The target is a bacterial endonuclease/exonuclease/phosphatase family protein.

Target sequence: MFKRVVVACGLLGVAACAGTVPRDAVNQAPSNQPMRVLVFNIHAGKDAAGVSNLSRVADLIRSTGADLALVQEVDRGTKRSGNVDQAEAMSAASGFPFAFGRSLDYDGGQYGIAALARQGFIAQFTEALPVAPLQTRAGGSHEPRAALVVVVRTRLGNITALNTHLDASRDEGYRLQEVAKIIDLMGVTRKSRLPAIAAGDFNAEPGSEVHKRMLASGVRDAWMECGQGDGFTFPAHKPVKRIDYVFLGDPLHCTDARVIETTISDHRPLLVTIR

Starting minibinder sequence: MEPFDLDDYTVLDSTIVENGGHLIAIIKAKDKEDGAVIVFALKAKNRVLESANLTPLAAMPVESDGVTFDVKVTDEAATVSTSDGKELGKNRLR

In silico complex, binder last:
């Protein structure tokens, strides 16, 4: 039974992508055409020589035909990155609207995760992940983590996508607390009945407890479904670990998965085609 | 996947906005089964505000049923801000 609601006047929204936003792009009907998701930890916008990789990341987003890019290790206005808003810079260079999820205040700015979406966003929000007492970053400091949740219009219809970057410490216990929140958040966001994915840098290999719990929650690992070979993403120059993922909720299925050979970051990007 | 049904929720607060000739209901609701408090953005089919005619666009959890929300509308977007510091739908709520 519908409950009574308070009526408020609203005004028409105008599409506001950088540059122009064709009406057709906003109103595109779903199709059977697959969509592409790019997952990429960009190492705070720098390659191994310390040179900005942002324009190369933007070029990669476009050249791969990605509809959605989920990016980790993103600086916004930090001193170490020259006060650049990196998601905004990649947005300007790619022509894709962006969303930024703050993990923490850092170095005079913010540090976190981002999404770039060809058709922009219907909705976006950021959820903090739990921080264990005395949790240390790489043996020395606390680092809060977040999940960025976006709803995007795609060729498959509206899809919920969760981007995250889990704890990197040797102790898997911190990641287990974080992944428990990811699983709960995925359950909550699916109350909209939209198809959903969870993706990002999980800092955990297949067969880890983190990976097992993700699979037990009812999502499927896209690489396991349709990838060829080991799927190693880290380190980029000689990969030996698969720690970057796209997890698919029903009814989405993987039709292609590739790790893109590049060293513009210390990770290689993961490109997944879904339908 | 089961279709969305607003009758599974207790509606706590709501606001209606218009975007490009579409009605969008922003609804804070509590799940009757698990108690989760959610801010939904729901599109009204054929501009009819009945639960059977609402298509979900987004679901954002909030910390408790005491969390309030505010909706700002510009020519370009509707944005939902919540008293627990979250923000929904800064771009398009279609």
């Amino acid at each position: 039974m519908f409950k009574r609601v308070v009526v408020a006047c609203g005004l028409l929204g105008v599409a506001a992508c950088a540059g122009t936003v064709p009406r057709d792009a906003v109103n595109q009907a779903p199709s059977n055409q697959p969509m592409r998701v790019l997952v990429f930890n960009i190492h705070a916008g720098k390659d191994a020589a310390g040179v900005s990789n942002l324009s190369r990341v933007a070029d990669l987003i476009r050249s791969t035909g990605a509809d959605l890019a989920l990016v980790q290790e993103v600086d916004r206005g930090t001193k170490r990155s020259g006060n650049v808003d990196q998601a905004e810079a990649m947005s300007a260079a790619s022509g894709f609207p962006f969303a930024f999820g703050r993990s923490l205040d850092y170095d005079g700015g913010q540090y976190g995760i981002a999404a770039l979406a060809r058709q922009g966003f219907i909705a976006q929000f950021t959820e903090a992940l739990p921080v264990a007492p005395l949790q240390t970053r790489a043996g020395g400091s606390h680092e809060p983590r977040a999940a960025l949740v976006v709803v995007v219009r795609t060729r498959l219809g509206n899809i919920t996508a969760l981007n995250t970057h889990l704890d990197a410490s040797r102790d898997e216990g911190y990641r287990l607390q974080e992944v428990a929140k990811i699983i709960d958040l995925m359950g909550v966001t699916r109350k909209s009945r939209l198809p959903a994915i969870a993706a990002g840098d999980f800092n955990a290999e297949p067969g880890s407890e983190v990976h097992k719990r993700m699979l037990a929650s009812g999502v499927r690992d896209a690489w396991m479904e349709c990838g060829q070979g080991d799927g190693f993403t880290f380190p980029a120059h000689k990969p030996v670990k698969r720690i970057d993922y796209v997890f698919l909720g029903d009814p989405l299925h993987c039709t292609d998965a590739r790790v893109i050979e590049t060293t513009i970051s210390d990770h290689r990007p993961l490109l997944v085609t879904i339908r | 996947m089961e279709p969305f049904d607003l009758d599974d929720y207790t509606v706590l607060d709501s606001t209606i906005v218009e975007n490009g000739g579409h009605l969008i209901a922003i609804i804070k609701a509590k799940d009757k089964e698990d108690g989760a408090v959610i801010v939904f953005a729901l599109k009204a089919k054929n501009r009819v505000l009945e639960s059977a005619n609402l298509t979900p666009l987004a679901a954002m959890p909030v910390e408790s049923d005491g969390v309030t929300f505010d909706v700002k509308v510009t020519d370009e977007a509707a944005t939902v801000s919540t008293s627990d510091g979250k923000e929904l739908g800064k771009n398009r709520l279609r």

Nothing here was measured: all structures and effects on binding are computed predictions.

## Design 1

Q: Should I expect the binder mutations L49E and K86N to boost binding?

A: No, a decline is predicted, so the starting binder remains the baseline. On strand 7, K86 trades its salt bridge with target E127 for a hydrogen bond, probably a poorer match for an acid. Loop residue E49 only grazes target A8 and C9, and the binder shifts, losing two backbone hydrogen bonds.

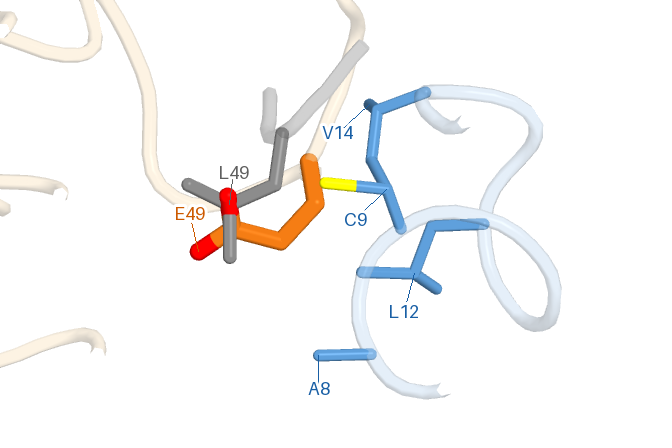
L49E near target A8 and C9, with the old side chain gray, the new one orange and target residues blue. The close-ups each come from a single predicted structure, whose polar contacts are dashed; only those that persist from model to model count as bonds in the text.

## Design 2

Q: Do I38V and R92L damage the interface?

A: No, binding likely benefits, and this becomes the baseline. Loop residue L92 rests against target A123, and its backbone hydrogen bond moves from target F121 to I122 as the binder shifts. On strand 3, V38 keeps the contacts with target V188 and K191. Neither mutation can be credited alone.

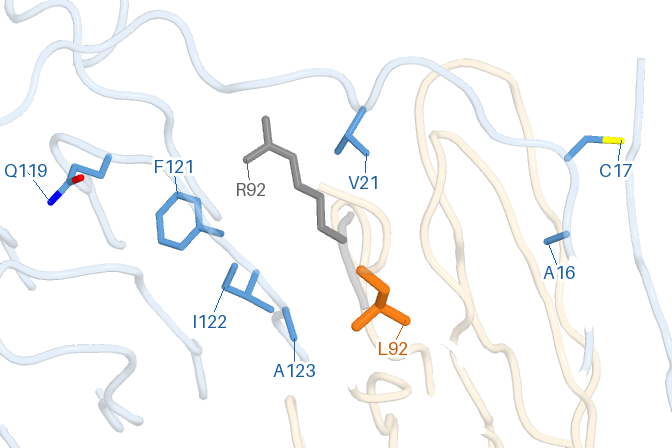
R92L near target F121, I122 and A123.

## Design 3

Q: Does the H22F, M60P variant bind more tightly than the baseline?

A: No, it is predicted to bind far less tightly, and it cannot be placed reliably on the target. H22 on strand 2 has no stable contact to lose, but M60 on strand 4 lies against target F125. Proline lacks a backbone NH and may disrupt that strand.

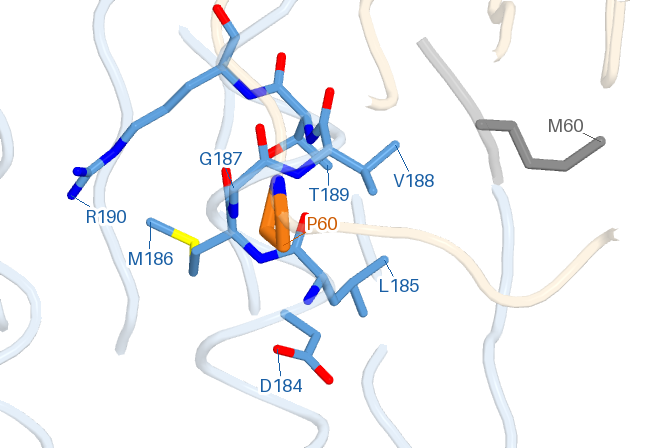
M60P overlaid on the baseline pose, near target L185, V188 and T189.

## Design 4

Q: With M1G and H22D, which way does binding move, if at all?

A: No real change is predicted, and the baseline stays. Neither loop position 1 nor strand position 22 holds a lasting contact before or after. The binder shifts and gains backbone hydrogen bonds to target K3 and V5, without evident benefit.

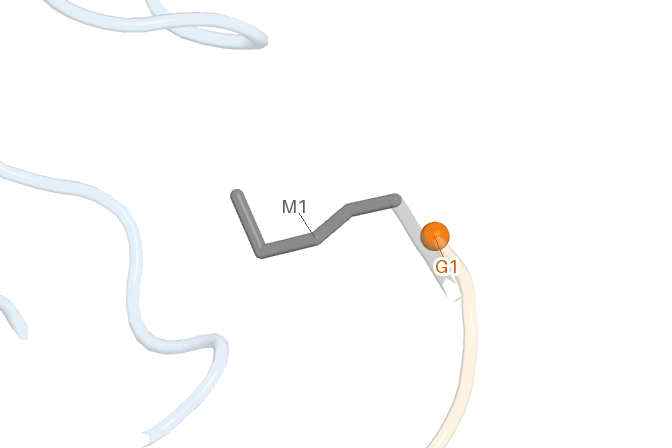
M1G, with no target residue close enough to draw.

## Design 5

Q: Weaker or stronger: the binder with F4K, F40Y and K90E?

A: Much weaker, by prediction. Loop residue F4 loses its light contact with target K191 and R193, whose positive charges may repel lysine. Y40 on strand 3 still meets target K191, and E90 on strand 7 still skims target Q124. The binder shifts, but the contacts hardly explain so large a drop.

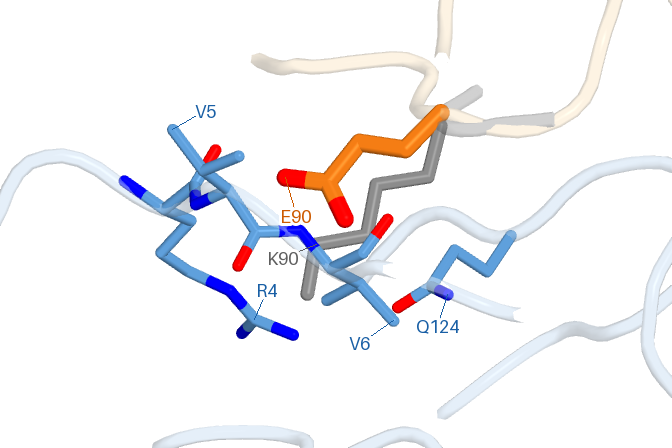
K90E near target R4, V5 and Q124.

## Design 6

Q: Should I expect G89I and K90R to boost binding?

A: Yes, a boost is likely, and both join the baseline. On strand 7, I89 keeps glycine's backbone hydrogen bond with target Q124 and adds packing against it, while R90 settles against target I122. The backbone bond to I122 passes from binder L92 to N91. Isoleucine suits strands better than glycine does, which may steady this pairing.

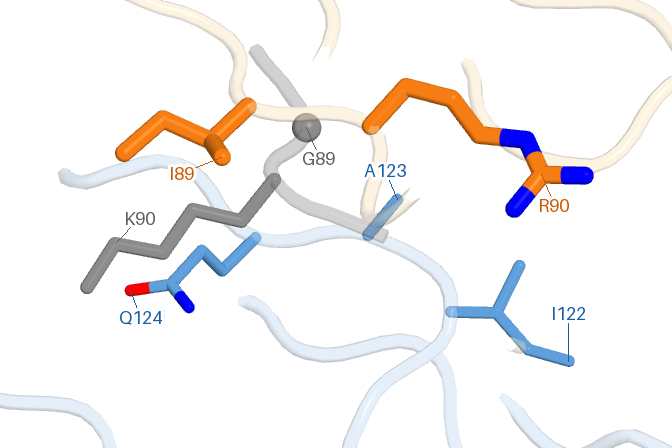
G89I and K90R beside target I122, A123 and Q124.

## Design 7

Q: Can you tell me whether M1F, E2N and L57P damage the interface?

A: Yes, binding likely suffers badly, and no dependable pose emerges. In the baseline, loop residues M1 and E2 engage target R193, and L57 sits against target I122. Proline may distort strand 4, though the loop mutations could also contribute.

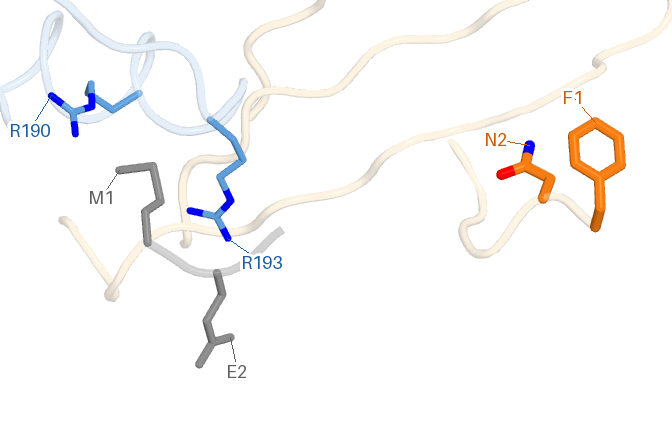
M1F and E2N overlaid on the baseline pose, near target R190 and R193.

## Design 8

Q: Does the D31A, A59N, L93Y variant hold the target more tightly than the baseline?

A: No, far less tightly in the prediction, and its placement is uncertain. D31A removes a strand 2 acid that pairs with target K191. A59N puts a larger, polar group where strand 4 meets target T189. Either could be costly, while loop residue L93 has no settled contact in the baseline.

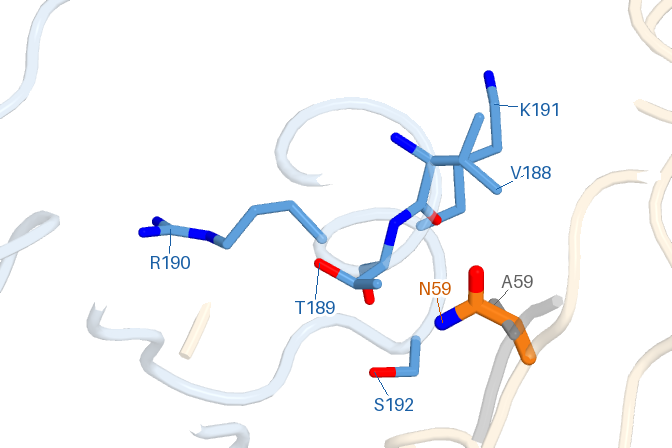
A59N overlaid on the baseline pose, near target V188, T189 and S192.

## Design 9

Q: In which direction, if any, do M1D and M60F move binding?

A: Sharply downward, as modelled. D1 loses methionine's contact with target R193. F60 still meets target F125, but the binder shifts, perhaps because a rigid ring fits less easily than flexible methionine.

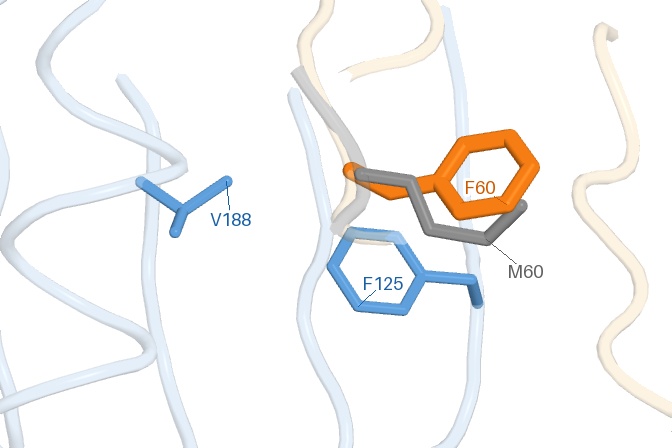
M60F near target F125 and V188.

## Design 10

Q: Weaker or stronger: the binder with L57V, K86T and I89V?

A: Much weaker binding is expected. T86 gives up the salt bridge with target E127, and V89 keeps its backbone bond to target Q124 but loses the packing. V57 still reaches target I122. The shorter side chains may leave strand 7 with too little grip.

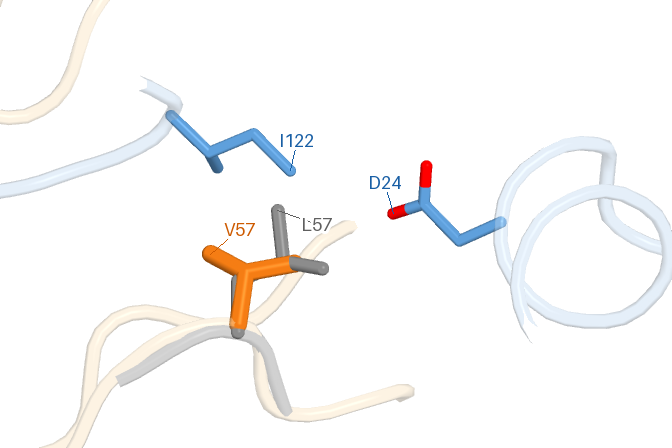
L57V near target D24 and I122.

## Design 11

Q: Should I expect a boost from A36D, R90V and L92R?

A: Yes, stronger binding is likely, and this becomes the baseline. On strand 3, A36 only brushes target K191, whereas D36 forms a salt bridge with it, a plausible source of the gain. V90 loosens contact with target I122, which binder L93 now meets. Position 92 has no stable contact either way.

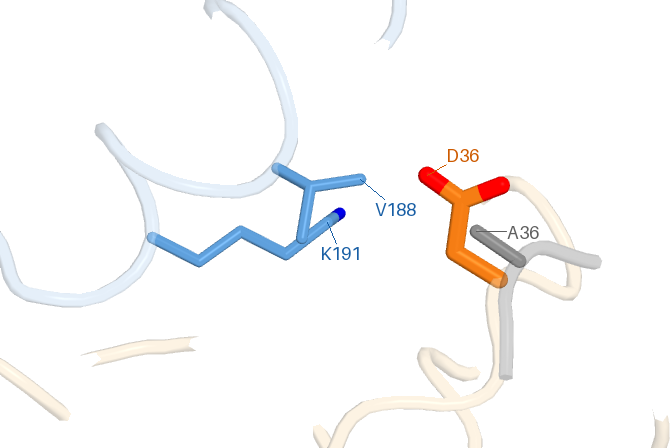
A36D near target V188 and K191.

## Design 12

Q: Do D36Y, V38I and M60H harm the interface?

A: Yes, binding likely suffers greatly. Y36 lies against target V188 and K191 but cannot form a salt bridge, and I38 only grazes K191. As the binder shifts, its D34 and F40 also lose that lysine, suggesting that the cluster around it is disrupted. H60 still contacts target F125.

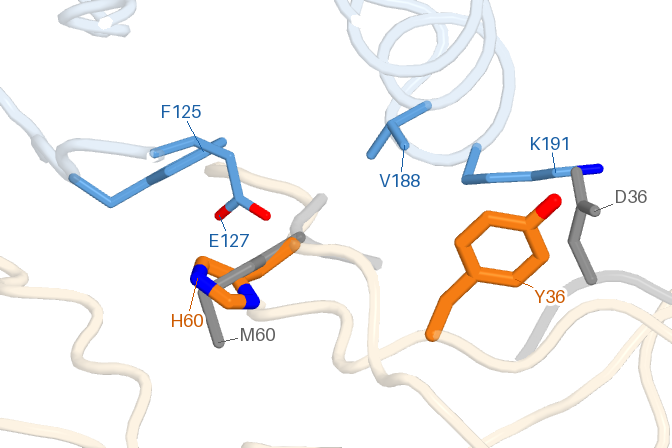
D36Y and M60H near target F125, E127, V188 and K191.

## Design 13

Q: Does the L57I, I89R variant bind more tightly than the baseline?

A: No, about as tightly by prediction, so the baseline stays. R89 preserves both the backbone bond and the packing with target Q124, suggesting that isoleucine is not essential. I57 touches target I122 more lightly, and binder N91 and L93 lose packing, at no evident net cost.

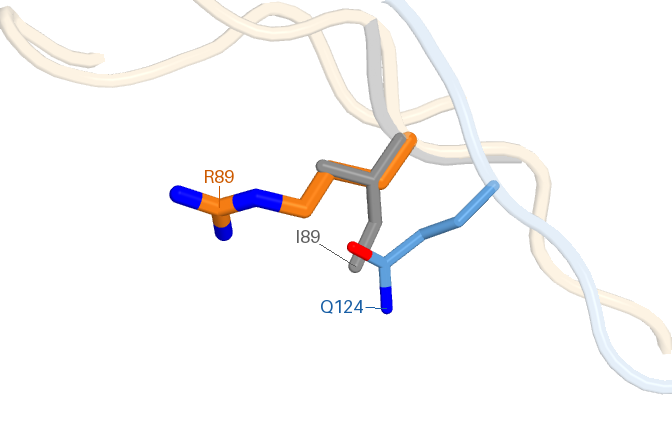
I89R beside target Q124.

## Design 14

Q: For the E2A, L88P variant, what is the direction of any change in binding?

A: Downward: predicted binding deteriorates greatly. L88 presses against target F125, which P88 scarcely reaches, and proline may also bend strand 7 beside its pairing with the target. Loop residue A2 gains a backbone hydrogen bond to target R193 in the shifted pose.

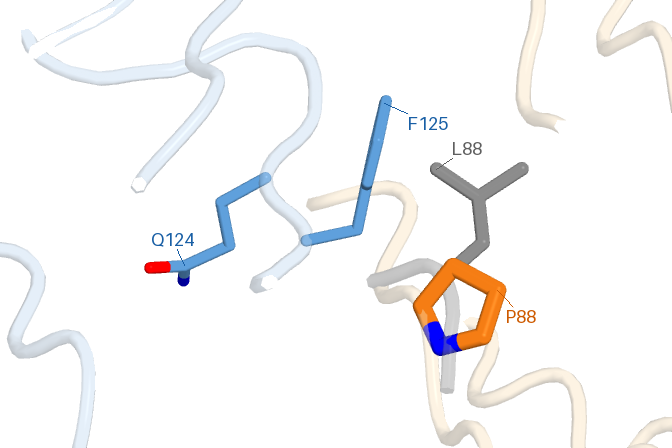
L88P near target Q124 and F125.

## Design 15

Q: Weaker or stronger: the binder with M1S, L88E and V90E?

A: Weaker, as computed. S1 loses methionine's contacts with target R193 and L194. E88 still lies against target F125, but a charged group probably suits that ring less than leucine does. Position 90 remains in only light contact.

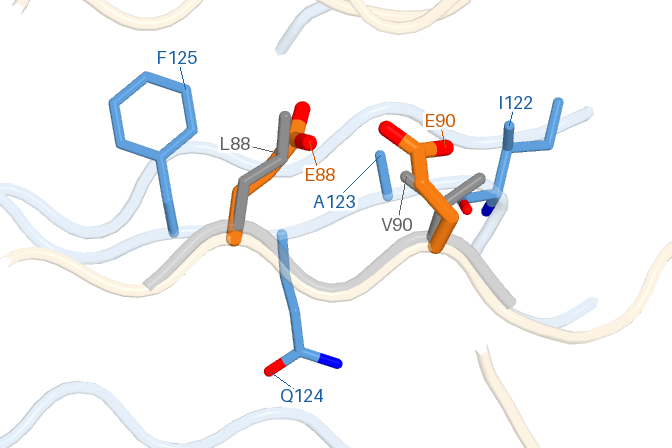
L88E and V90E along target I122 to F125.

## Design 16

Q: Should I expect D8A, F40W and A59I to boost binding?

A: No, expect little change, so the baseline stays. The larger W40 adds target S192 to its contacts, and I59 adds target V188 and K191. Binder V38 and P56 lose their hold on those same residues, so gains and losses may cancel. Loop position 8 gives up only a faint contact with target R193.

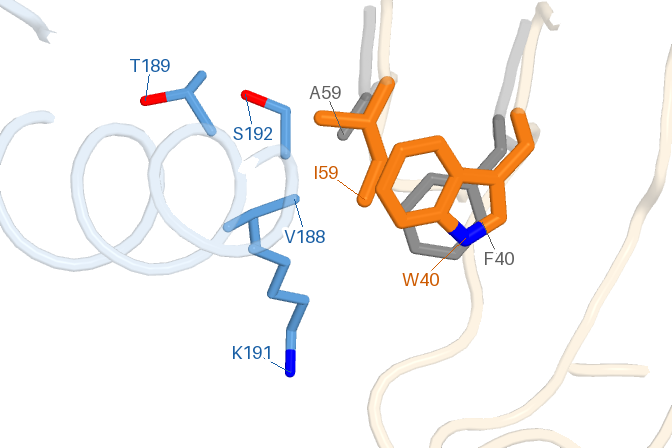
A59I and F40W near target V188, T189, K191 and S192.

## What the predictions favor

Design 11 is the best overall, predicted to bind far better than the start. It carries A36D, I38V, G89I and K90V, with position 92 back at arginine.

Final sequence: MEPFDLDDYTVLDSTIVENGGHLIAIIKAKDKEDGDVVVFALKAKNRVLESANLTPLAAMPVESDGVTFDVKVTDEAATVSTSDGKELIVNRLR

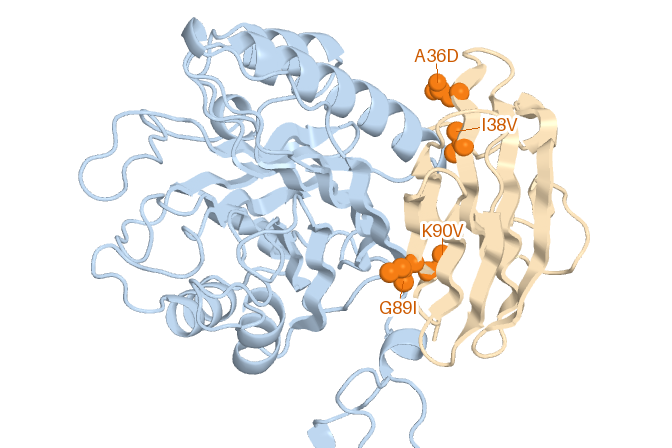
The final complex, with the target pale blue, the binder pale orange and side chains that differ from the start as orange spheres.

The predictions favor surrounding target K191 with acids at binder positions 31, 34 and 36, while V38 and F40 supply nonpolar packing. At target F125 they favor the hydrophobic group of binder M60, P61 and L88, with binder K86 nearby to pair with target E127.

They also favor backbone pairing from binder positions 89 and 91 to target Q124 and I122. Position 89 appears to want a side chain long enough to lie against Q124, and position 57 a leucine or isoleucine near I122.

The changes to avoid are prolines at binder positions 57, 60 and 88, aromatic replacements for M60, charge at 88, and loss of the salt bridges to target K191 or E127. Every design combines mutations, so these preferences for single positions remain inferences.